# Side-chain replacements in a minibinder against SpoVG

The target was the putative septation protein SpoVG from Oscillospiraceae.

Target sequence: MEITDIKVKPLQGYPRLKAIVSITLDDQLIINDIRLIETGNKTVIDFPKDTFARIHNKESFVPVPELRKTLEATAVRAYQESIGGQKNV

Starting binder sequence: SNAGEKKLSEKELKALLKRAEALLEKIKAQKKKGKVSKKDAKEFIDIIKKLAANPDDKLQQYEFEAMVVELFN

Computed backbone of the complex, before any changes:
Amino acid sequence: MEITDIKVKPLQGYPRLKAIVSITLDDQLIINDIRLIETGNKTVIDFPKDTFARIHNKESFVPVPELRKTLEATAVRAYQESIGGQKNV
Amino acid sequence: SNAGEKKLSEKELKALLKRAEALLEKIKAQKKKGKVSKKDAKEFIDIIKKLAANPDDKLQQYEFEAMVVELFN
């Protein structure tokens, strides 16, 4: 499973919420409304949760550990590029 | 509700947020010691619920939810 697109909307004015992210997997699945959150000493992603998932204490989208790590690293890198504006590669 | 729903003033929001920030740091320290105060955890969640119930925009709601994410990370 590969990340085939990533879109980052950087935000300003929020202490923890740094961006809204959309990720496309295998050109077949788009996950929107992913939150990129800075918690002081690390940056993590938080997947969308609807009211139903919260009530039932279930995750709506659960990447396996390797994919979650790759998704976070990719989102963080894309965010840094979007706010820096200097990476031309 | 049809009679009691009020928007918090900017001053009230700042006060609740300041208290929530203080509780977050206190509970993080309690977690390192292995015993989290149920009273402090309840107060923190109650404050987040108040904050999340009043924003006019979705991104502000996400910021308040991010305080909960910080607590678990």
């Amino acid at each position: 499973m590969e990340i085939t697109d990533i879109k980052v909307k950087p935000l300003q004015g929020y202490p923890r919420l740094k961006a809204i992210v959309s990720i496309t997997l295998d050109d077949q699945l788009i996950i929107n409304d992913i939150r990129l959150i800075e918690t002081g000493n690390k940056t993590v992603i938080d997947f969308p949760k609807d009211t139903f998932a919260r009530i039932h204490n279930k995750e709506s989208f659960v990447p396996v550990p390797e994919l979650r790590k790759t998704l976070e690293a990719t989102a963080v890198r894309a965010y840094q590029e979007s706010i820096g504006g200097q990476k031309n590669v | 509700s049809n009679a009691g729903e009020k928007k918090l003033s900017e001053k009230e929001l700042k006060a609740l947020l300041k208290r929530a920030e203080a509780l977050l740091e206190k509970i993080k320290a309690q977690k390192k010691k292995g015993k989290v105060s149920k009273k402090d955890a309840k107060e923190f969640i109650d404050i987040i619920k108040k904050l999340a119930a009043n924003p006019d925009d979705k991104l502000q709601q996400y910021e308040f939810e991010a305080m909960v994410v910080e607590l678990f990370n």

All structures and binding effects described here were computed, and none has been tested by experiment.

## Mutant 1

Tyr62Phe + Val69Ala, both in binder helix 3, scored far below the starting design, which remained the current lead. Phe62 still packed against target Leu17, Ile20 and Arg35, but without a hydroxyl it lost the hydrogen bond to target Asp33. Ala69 no longer reached target Ile37 and Asp46. Either loss could have contributed.

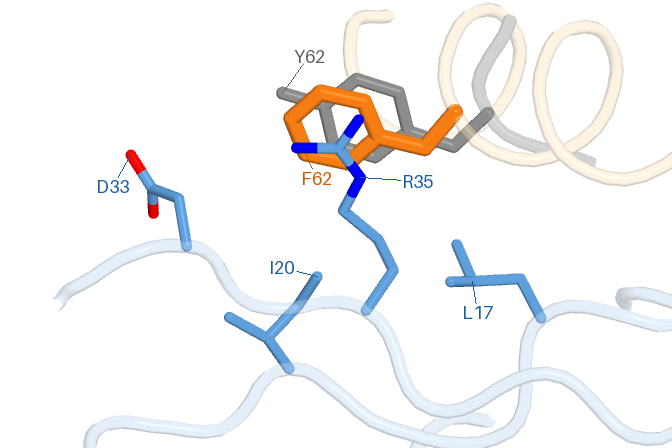
Tyr62Phe beside target Leu17, Ile20, Asp33 and Arg35, with the old side chain gray, the new one orange and target residues blue. Each close-up shows one of several predicted models, with close polar atoms joined by dashes; some don't hold up in repeat predictions, and the text doesn't count them.

## Mutant 2

Tyr62His + Glu63Trp was strongly disfavored by the calculation. No reliable pose emerged, so new contacts could not be assigned. Glu63 in helix 3 had formed a salt bridge with target Arg16 and accepted hydrogen bonds from the backbone of target Arg16 and Leu17. Tryptophan could reproduce neither role, a plausible cause, although the smaller, more polar His62 may also have mattered.

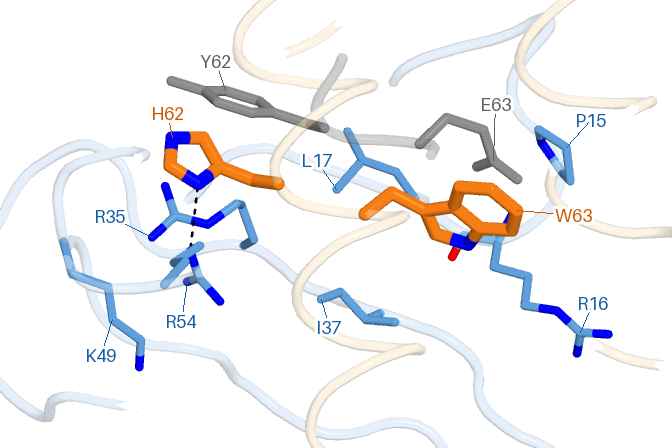
Tyr62His + Glu63Trp with target Pro15, Arg16, Leu17 and Arg35.

## Mutant 3

Glu65Arg + Glu70Tyr reduced predicted binding. Reversing the charge at helix 3 position 65 exchanged salt bridges to target Arg35 and Arg54 for one to Asp46, and placed a positive charge near target Lys49. Tyr70 lay against target Arg16 and Thr39 but lacked glutamate's salt bridge to Arg16. Acids appeared better suited to this basic surface.

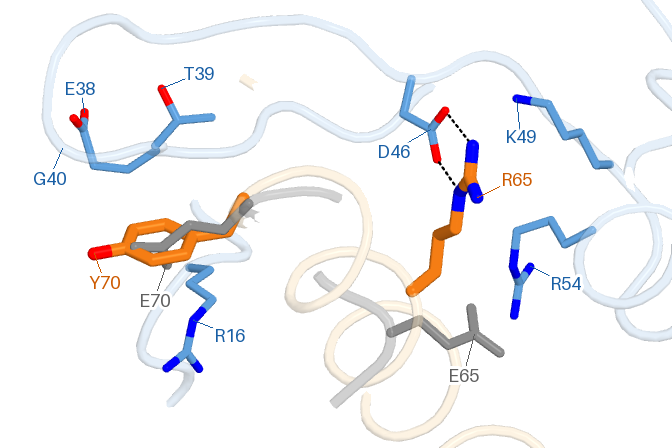
Glu65Arg + Glu70Tyr with target Arg16, Thr39, Asp46, Lys49 and Arg54.

## Mutant 4

Leu59Ile + Tyr62Phe left predicted binding about unchanged and was not adopted. In helix 3, Ile59 kept target Tyr14 and Ile20 but lost Leu11 and Leu17, while Phe62 preserved tyrosine's packing without its hydrogen bond. The hydroxyl thus seemed dispensable, pointing to Val69Ala as the likelier liability in mutant 1.

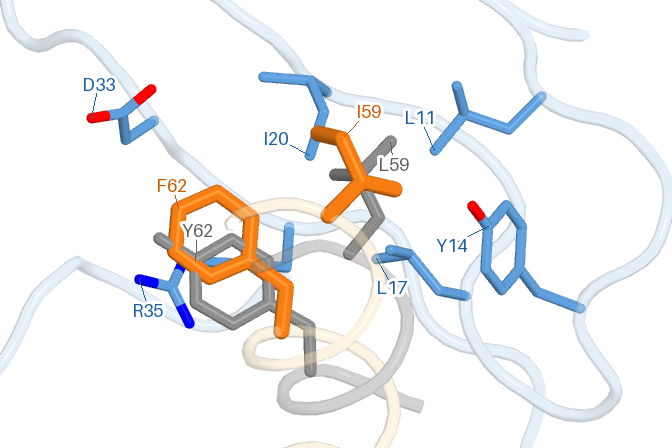
Leu59Ile + Tyr62Phe with target Leu11, Tyr14, Leu17, Ile20 and Asp33.

## Mutant 5

Leu24Glu + Tyr62Trp scored about level with the current lead, which was retained. Glu24 in helix 1 turned a marginal contact with target Arg16 into a salt bridge, but binder Glu21 lost its own bridge to that residue. Trp62 gave up target Leu17 and the hydrogen bond while still covering Ile20, Asp33 and Arg35. Another large aromatic ring was apparently tolerated.

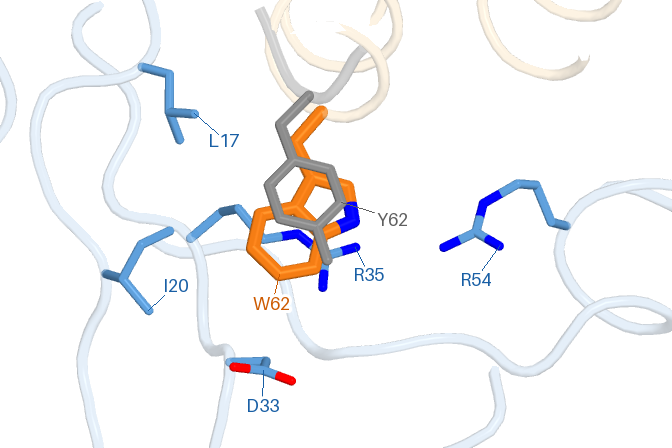
Tyr62Trp with target Leu17, Ile20, Asp33 and Arg35.

## Mutant 6

Glu65Ser + Ala66Ile was computed to be unfavorable. Ser65 lost the salt bridges to target Arg35 and Arg54. Ile66 added target Leu17 to alanine's contacts with Arg16 and Ile37, but binder Leu59 and Tyr62 both left target Ile20. The added bulk may have displaced helix 3, and new hydrogen bonds elsewhere evidently did not compensate.

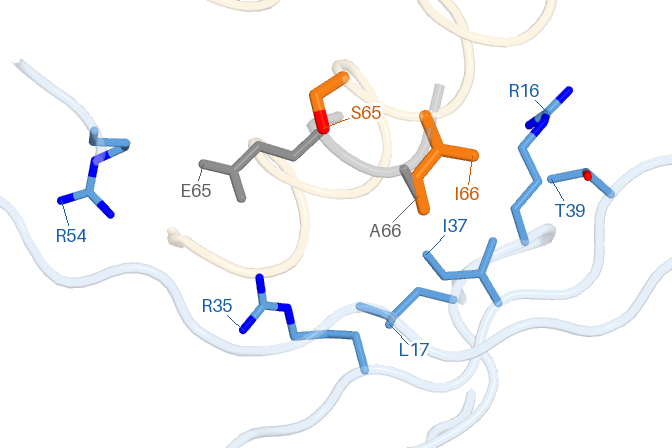
Glu65Ser + Ala66Ile with target Arg16, Leu17, Arg35, Ile37 and Arg54.

## Mutant 7

The calculation disfavored Glu21Leu + Glu65Thr. Leu21 in helix 1 only grazed target Arg16, with which glutamate had paired, and Thr65 held no lasting target contact. Both replacements removed salt bridges to target arginines without supplying useful packing, which probably explained the decline.

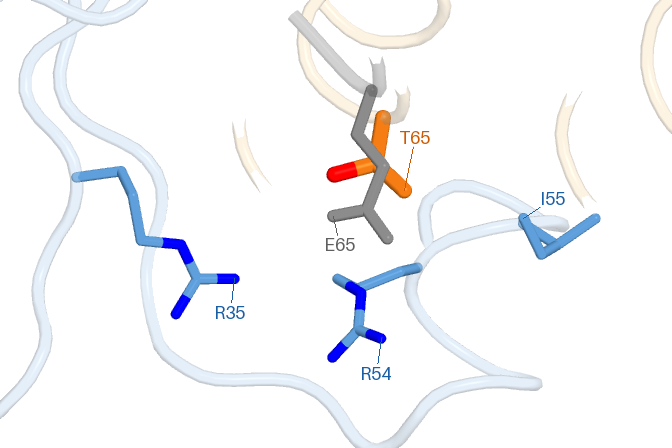
Glu65Thr with target Arg35, Arg54 and Ile55.

## Mutant 8

Gln60Val + Val69Pro scored below the current lead. Position 60 in helix 3 remained at the fringe of target Tyr14, whereas Pro69 lost target Ile37 and Asp46. Proline lacks a backbone NH and may have distorted the helix, consistent with binder Glu65 also losing target Arg35 and Glu70 losing Thr39.

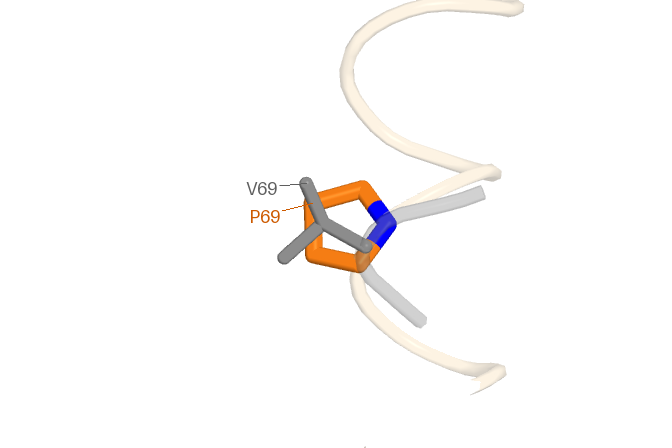
Val69Pro, with the old binder laid onto the new pose and no target residue close enough to draw.

## Mutant 9

Leu13Lys + Val69Ile improved predicted binding and became the current lead. Position 13 in helix 1 made no persistent target contact before or after. Ile69 met target Ile37 and Asp46, as valine had, and its extra carbon may have filled the space better, although the replacements were not tested separately. Binder Asn73 lost contact with target Lys42, as in several earlier mutants, so that contact seemed expendable.

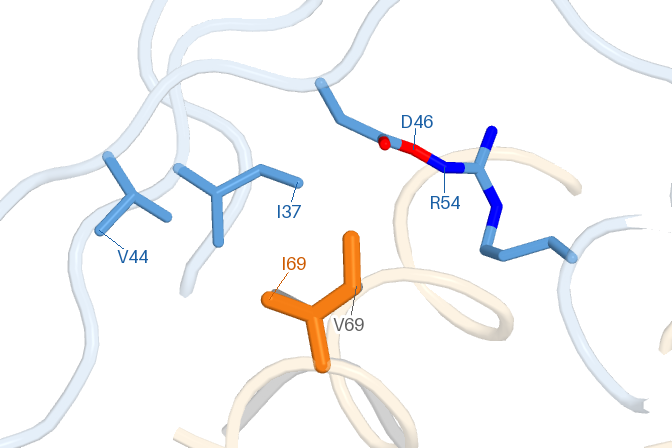
Val69Ile with target Ile37, Val44, Asp46 and Arg54.

## Mutant 10

With Glu63Tyr + Ala66Ile, predicted binding was greatly reduced, and the model gave no dependable pose. As in mutant 2, an aromatic ring replaced the carboxylate that had held target Arg16 and the adjoining backbone. Ile66 had allowed a pose in mutant 6, making the loss of Glu63 the more likely cause.

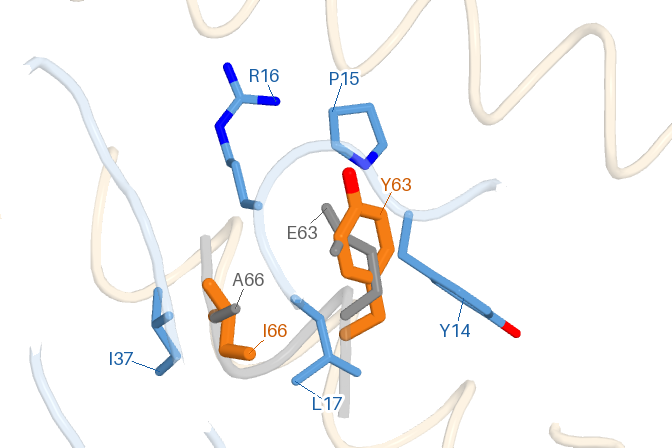
Glu63Tyr + Ala66Ile with target Tyr14, Pro15, Arg16, Leu17 and Ile37.

## Mutant 11

Ala22Glu + Ile47Leu was computed to be favorable and was carried forward as the current lead. Neither position, in helices 1 and 2 respectively, touched the target steadily before or after, but the pose shifted. Binder Leu8 and Glu12 gained packing against target Thr51, and binder Ala15 against Ile55. Salt bridges from binder Glu21 to target Arg16 and from Glu65 to Arg54 disappeared. The benefit was presumably indirect, arising from how the binder's helices met the target.

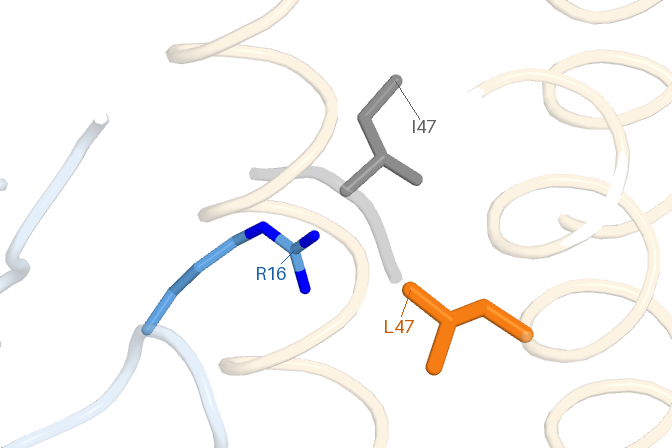
Ile47Leu with target Arg16, the old binder laid onto the new pose.

## Mutant 12

Leu16Ile + Ala66Val fell far below the new lead in the calculation. In helix 1, Ile16 kept target Ile55 but lost Arg54, and binder Arg19 lost its hold on target Arg54, Ile55 and Asn57. Val66 had the same partners as alanine, target Arg16 and Ile37. Both new side chains branch close to the backbone, which may have strained the helices or their fit.

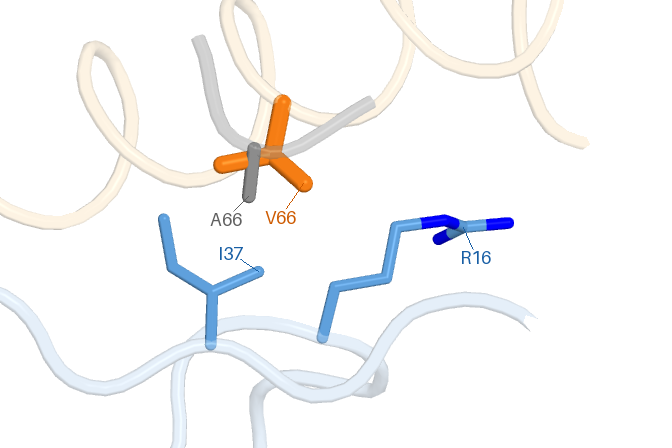
Ala66Val with target Arg16 and Ile37.

## Mutant 13

Tyr62Leu + Met67Gln was computed to be strongly unfavorable. Leu62 retained target Leu17 and Arg35 but lost Ile20 and Asp33, and binder Leu59 drew away from target Leu17 and Ile20. Gln67 in helix 3 rested against target Arg16, as methionine had. Given the tolerance for phenylalanine and tryptophan, position 62 seemed to need a broad ring rather than hydrophobicity alone.

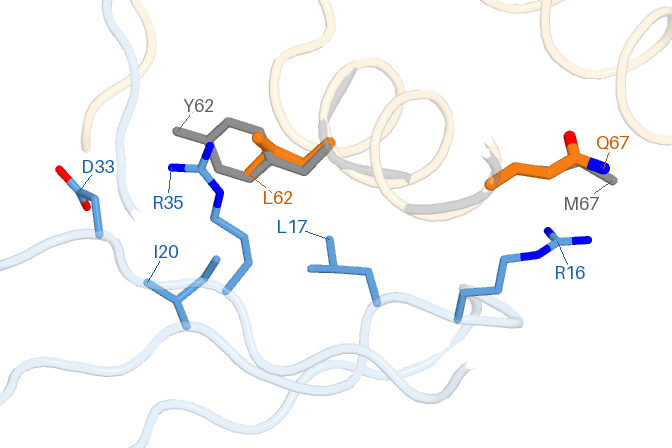
Tyr62Leu + Met67Gln with target Arg16, Leu17, Ile20, Asp33 and Arg35.

## Mutant 14

Glu12Met + Glu63Ser sharply reduced predicted binding. Met12 in helix 1 kept target Thr51 and exchanged Ile55 for Phe52. Ser63 touched target Tyr14 and Leu17 but made neither the backbone hydrogen bonds nor the Arg16 salt bridge. Binder Asp40 paired with that arginine instead, apparently an inadequate substitute. Small and large residues alike had now fared poorly at position 63, suggesting a need for glutamate's charge and reach.

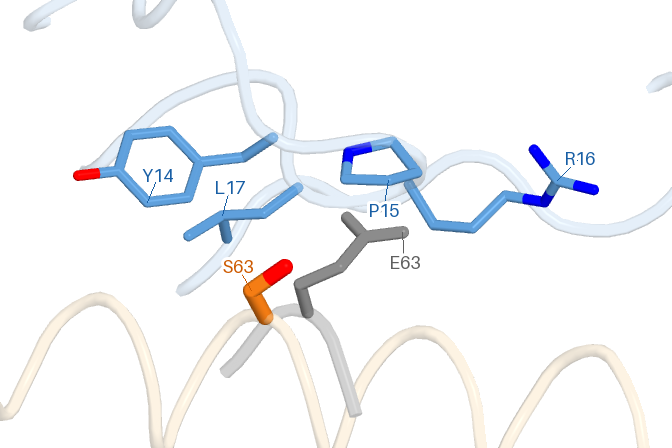
Glu63Ser with target Tyr14, Pro15, Arg16 and Leu17.

## Mutant 15

Leu16Phe + Glu70Gln was disfavored by the calculation. Phe16 kept target Arg54 but lost Ile55, and binder Leu8 and Arg19 parted from target Thr51 and Asn57, respectively. Gln70 preserved its packing but offered target Arg16 a neutral hydrogen bond in place of a salt bridge. Both the poorer fit of helix 1 and the missing charge could have contributed.

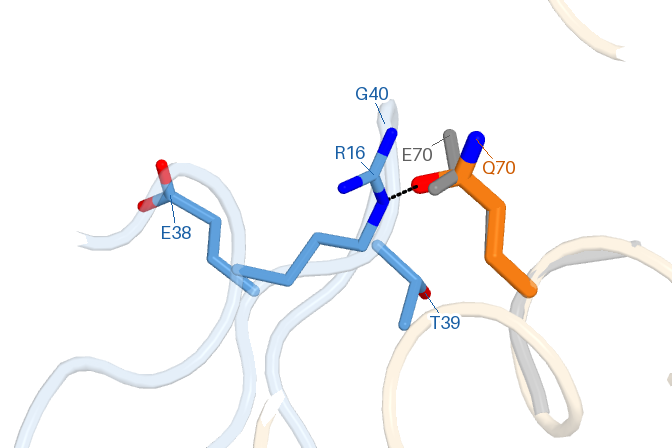
Glu70Gln with target Arg16, Glu38, Thr39 and Gly40.

## Mutant 16

Gln60Tyr + Glu70Leu scored well below the current lead, a large decline. Tyr60 gained packing against target Tyr14, while Leu70 stayed on Arg16 and Thr39 without a salt bridge. The pose shifted, and binder Leu8, Glu12 and Ala15 lost their contacts with target Thr51 or Ile55. Renewed salt bridges from binder Glu65 did not appear to offset these losses.

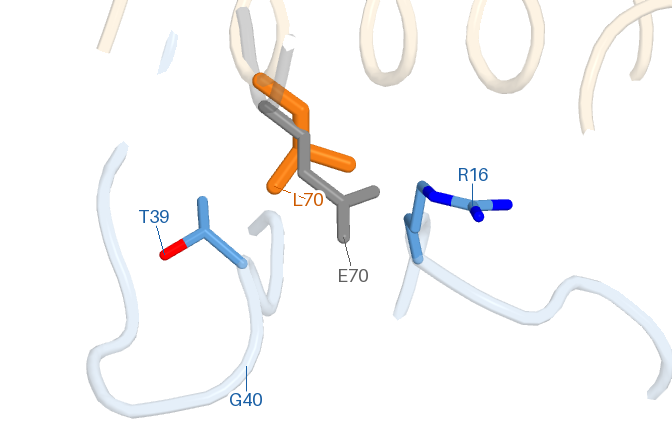
Glu70Leu with target Arg16, Thr39 and Gly40.

## Mutant 17

For Lys58Glu + Gln60Ile, predicted binding was reduced. Position 58 in helix 3 had no stable target contact in either form, and Ile60 lost glutamine's faint contact with target Tyr14. Binder Leu59, between them, left target Ile20, but these modest changes did not clearly explain the result.

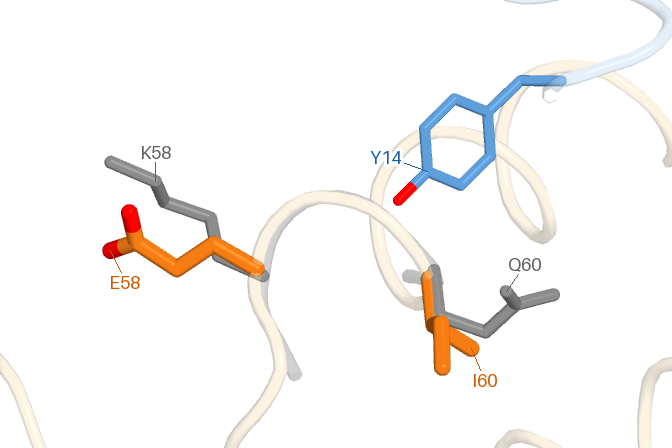
Lys58Glu + Gln60Ile with target Tyr14.

## Mutant 18

The calculation strongly disfavored Arg19Ser + Tyr62Asn. Arg19 in helix 1 had packed against target Ile55 and hydrogen-bonded to Asn57 and the Arg54 backbone, whereas the short serine scarcely reached that region. Asn62 gained a hydrogen bond to target Arg35 but lost Ile20 and Asp33. Binder Leu8, Ala15 and Leu16 also lost packing, suggesting that both contact patches had weakened.

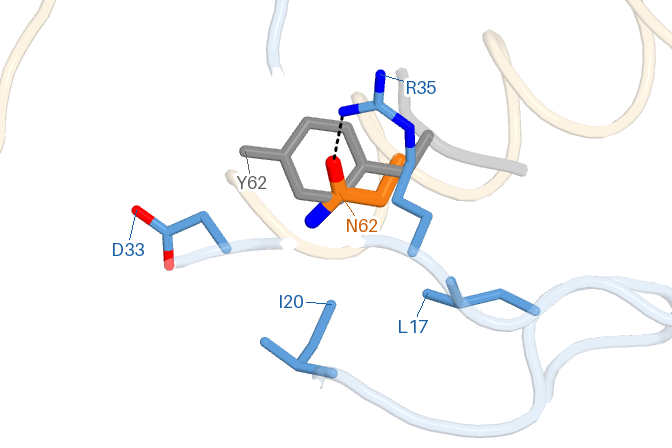
Tyr62Asn with target Leu17, Ile20, Asp33 and Arg35.

## Mutant 19

Lys13Val + Ala29Glu scored far below the current lead. Neither helix 1 position contacted the target consistently, before or after. Nevertheless, the contacts that binder Leu8, Glu12 and Ala15 had gained in mutant 11 vanished, and the older Glu21 and Glu65 salt bridges returned. The replacements may have disturbed helix 1 and undone the earlier shift.

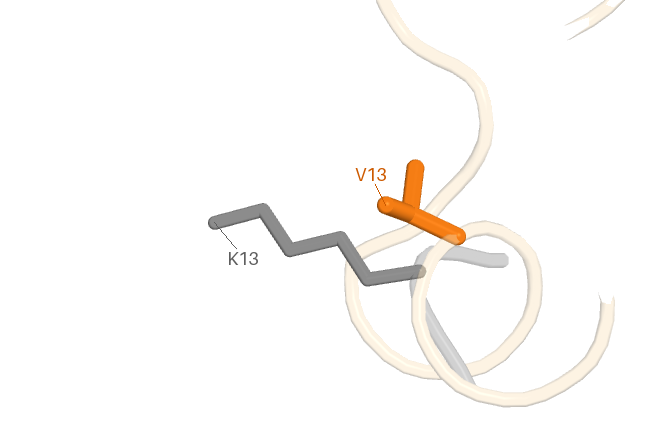
Lys13Val, with the old binder laid onto the new pose and no target residue close enough to draw.

## What the predictions favored

The best design was mutant 11, carrying Leu13Lys + Ala22Glu + Ile47Leu + Val69Ile. It scored far above the starting design, and its interface was modeled with confidence.

Final binder sequence: SNAGEKKLSEKEKKALLKRAEELLEKIKAQKKKGKVSKKDAKEFIDLIKKLAANPDDKLQQYEFEAMVIELFN

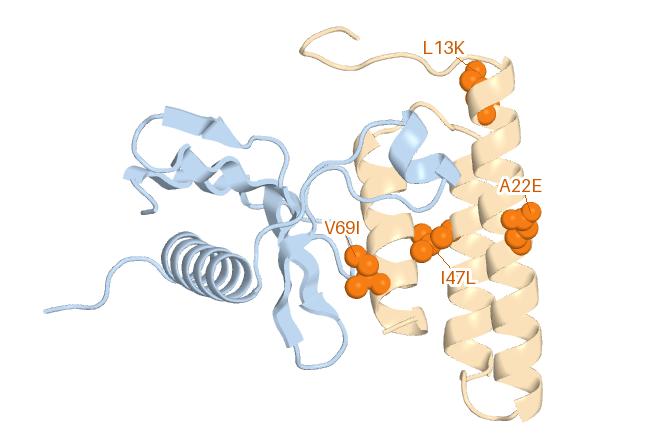
The final complex, with the target pale blue, the binder pale orange and side chains that differ from the start shown as orange spheres.

Binder helix 3 carried the core of the interface. The predictions favored glutamate at 63, engaging target Arg16 and the loop backbone, and an acid at 70, pairing with the same arginine alongside binder Glu43. They favored a large aromatic at 62, over target Ile20 and Arg35, with leucine or isoleucine at 59 near target Tyr14. A small alanine suited position 66, and isoleucine suited 69, which in the final model packed against target Asp46. Glutamate was preferred at 65 in the starting pose, although its salt bridges were absent from the final one.

A second patch joined binder Leu8, Glu12, Ala15, Leu16 and Arg19 to the target surface around Thr51, Arg54 and Ile55. Here the calculation favored leucine at 16 and the long, hydrogen-bonding arginine at 19. The patch also appeared sensitive to replacements outside the interface.

Because replacements were made in pairs, these preferences remained inferences. The predictions argued against removing the acids at 63 and 70, placing a smaller side chain such as histidine, leucine or asparagine at 62, enlarging 66, putting alanine or proline at 69, or pulling helix 1 away from the target.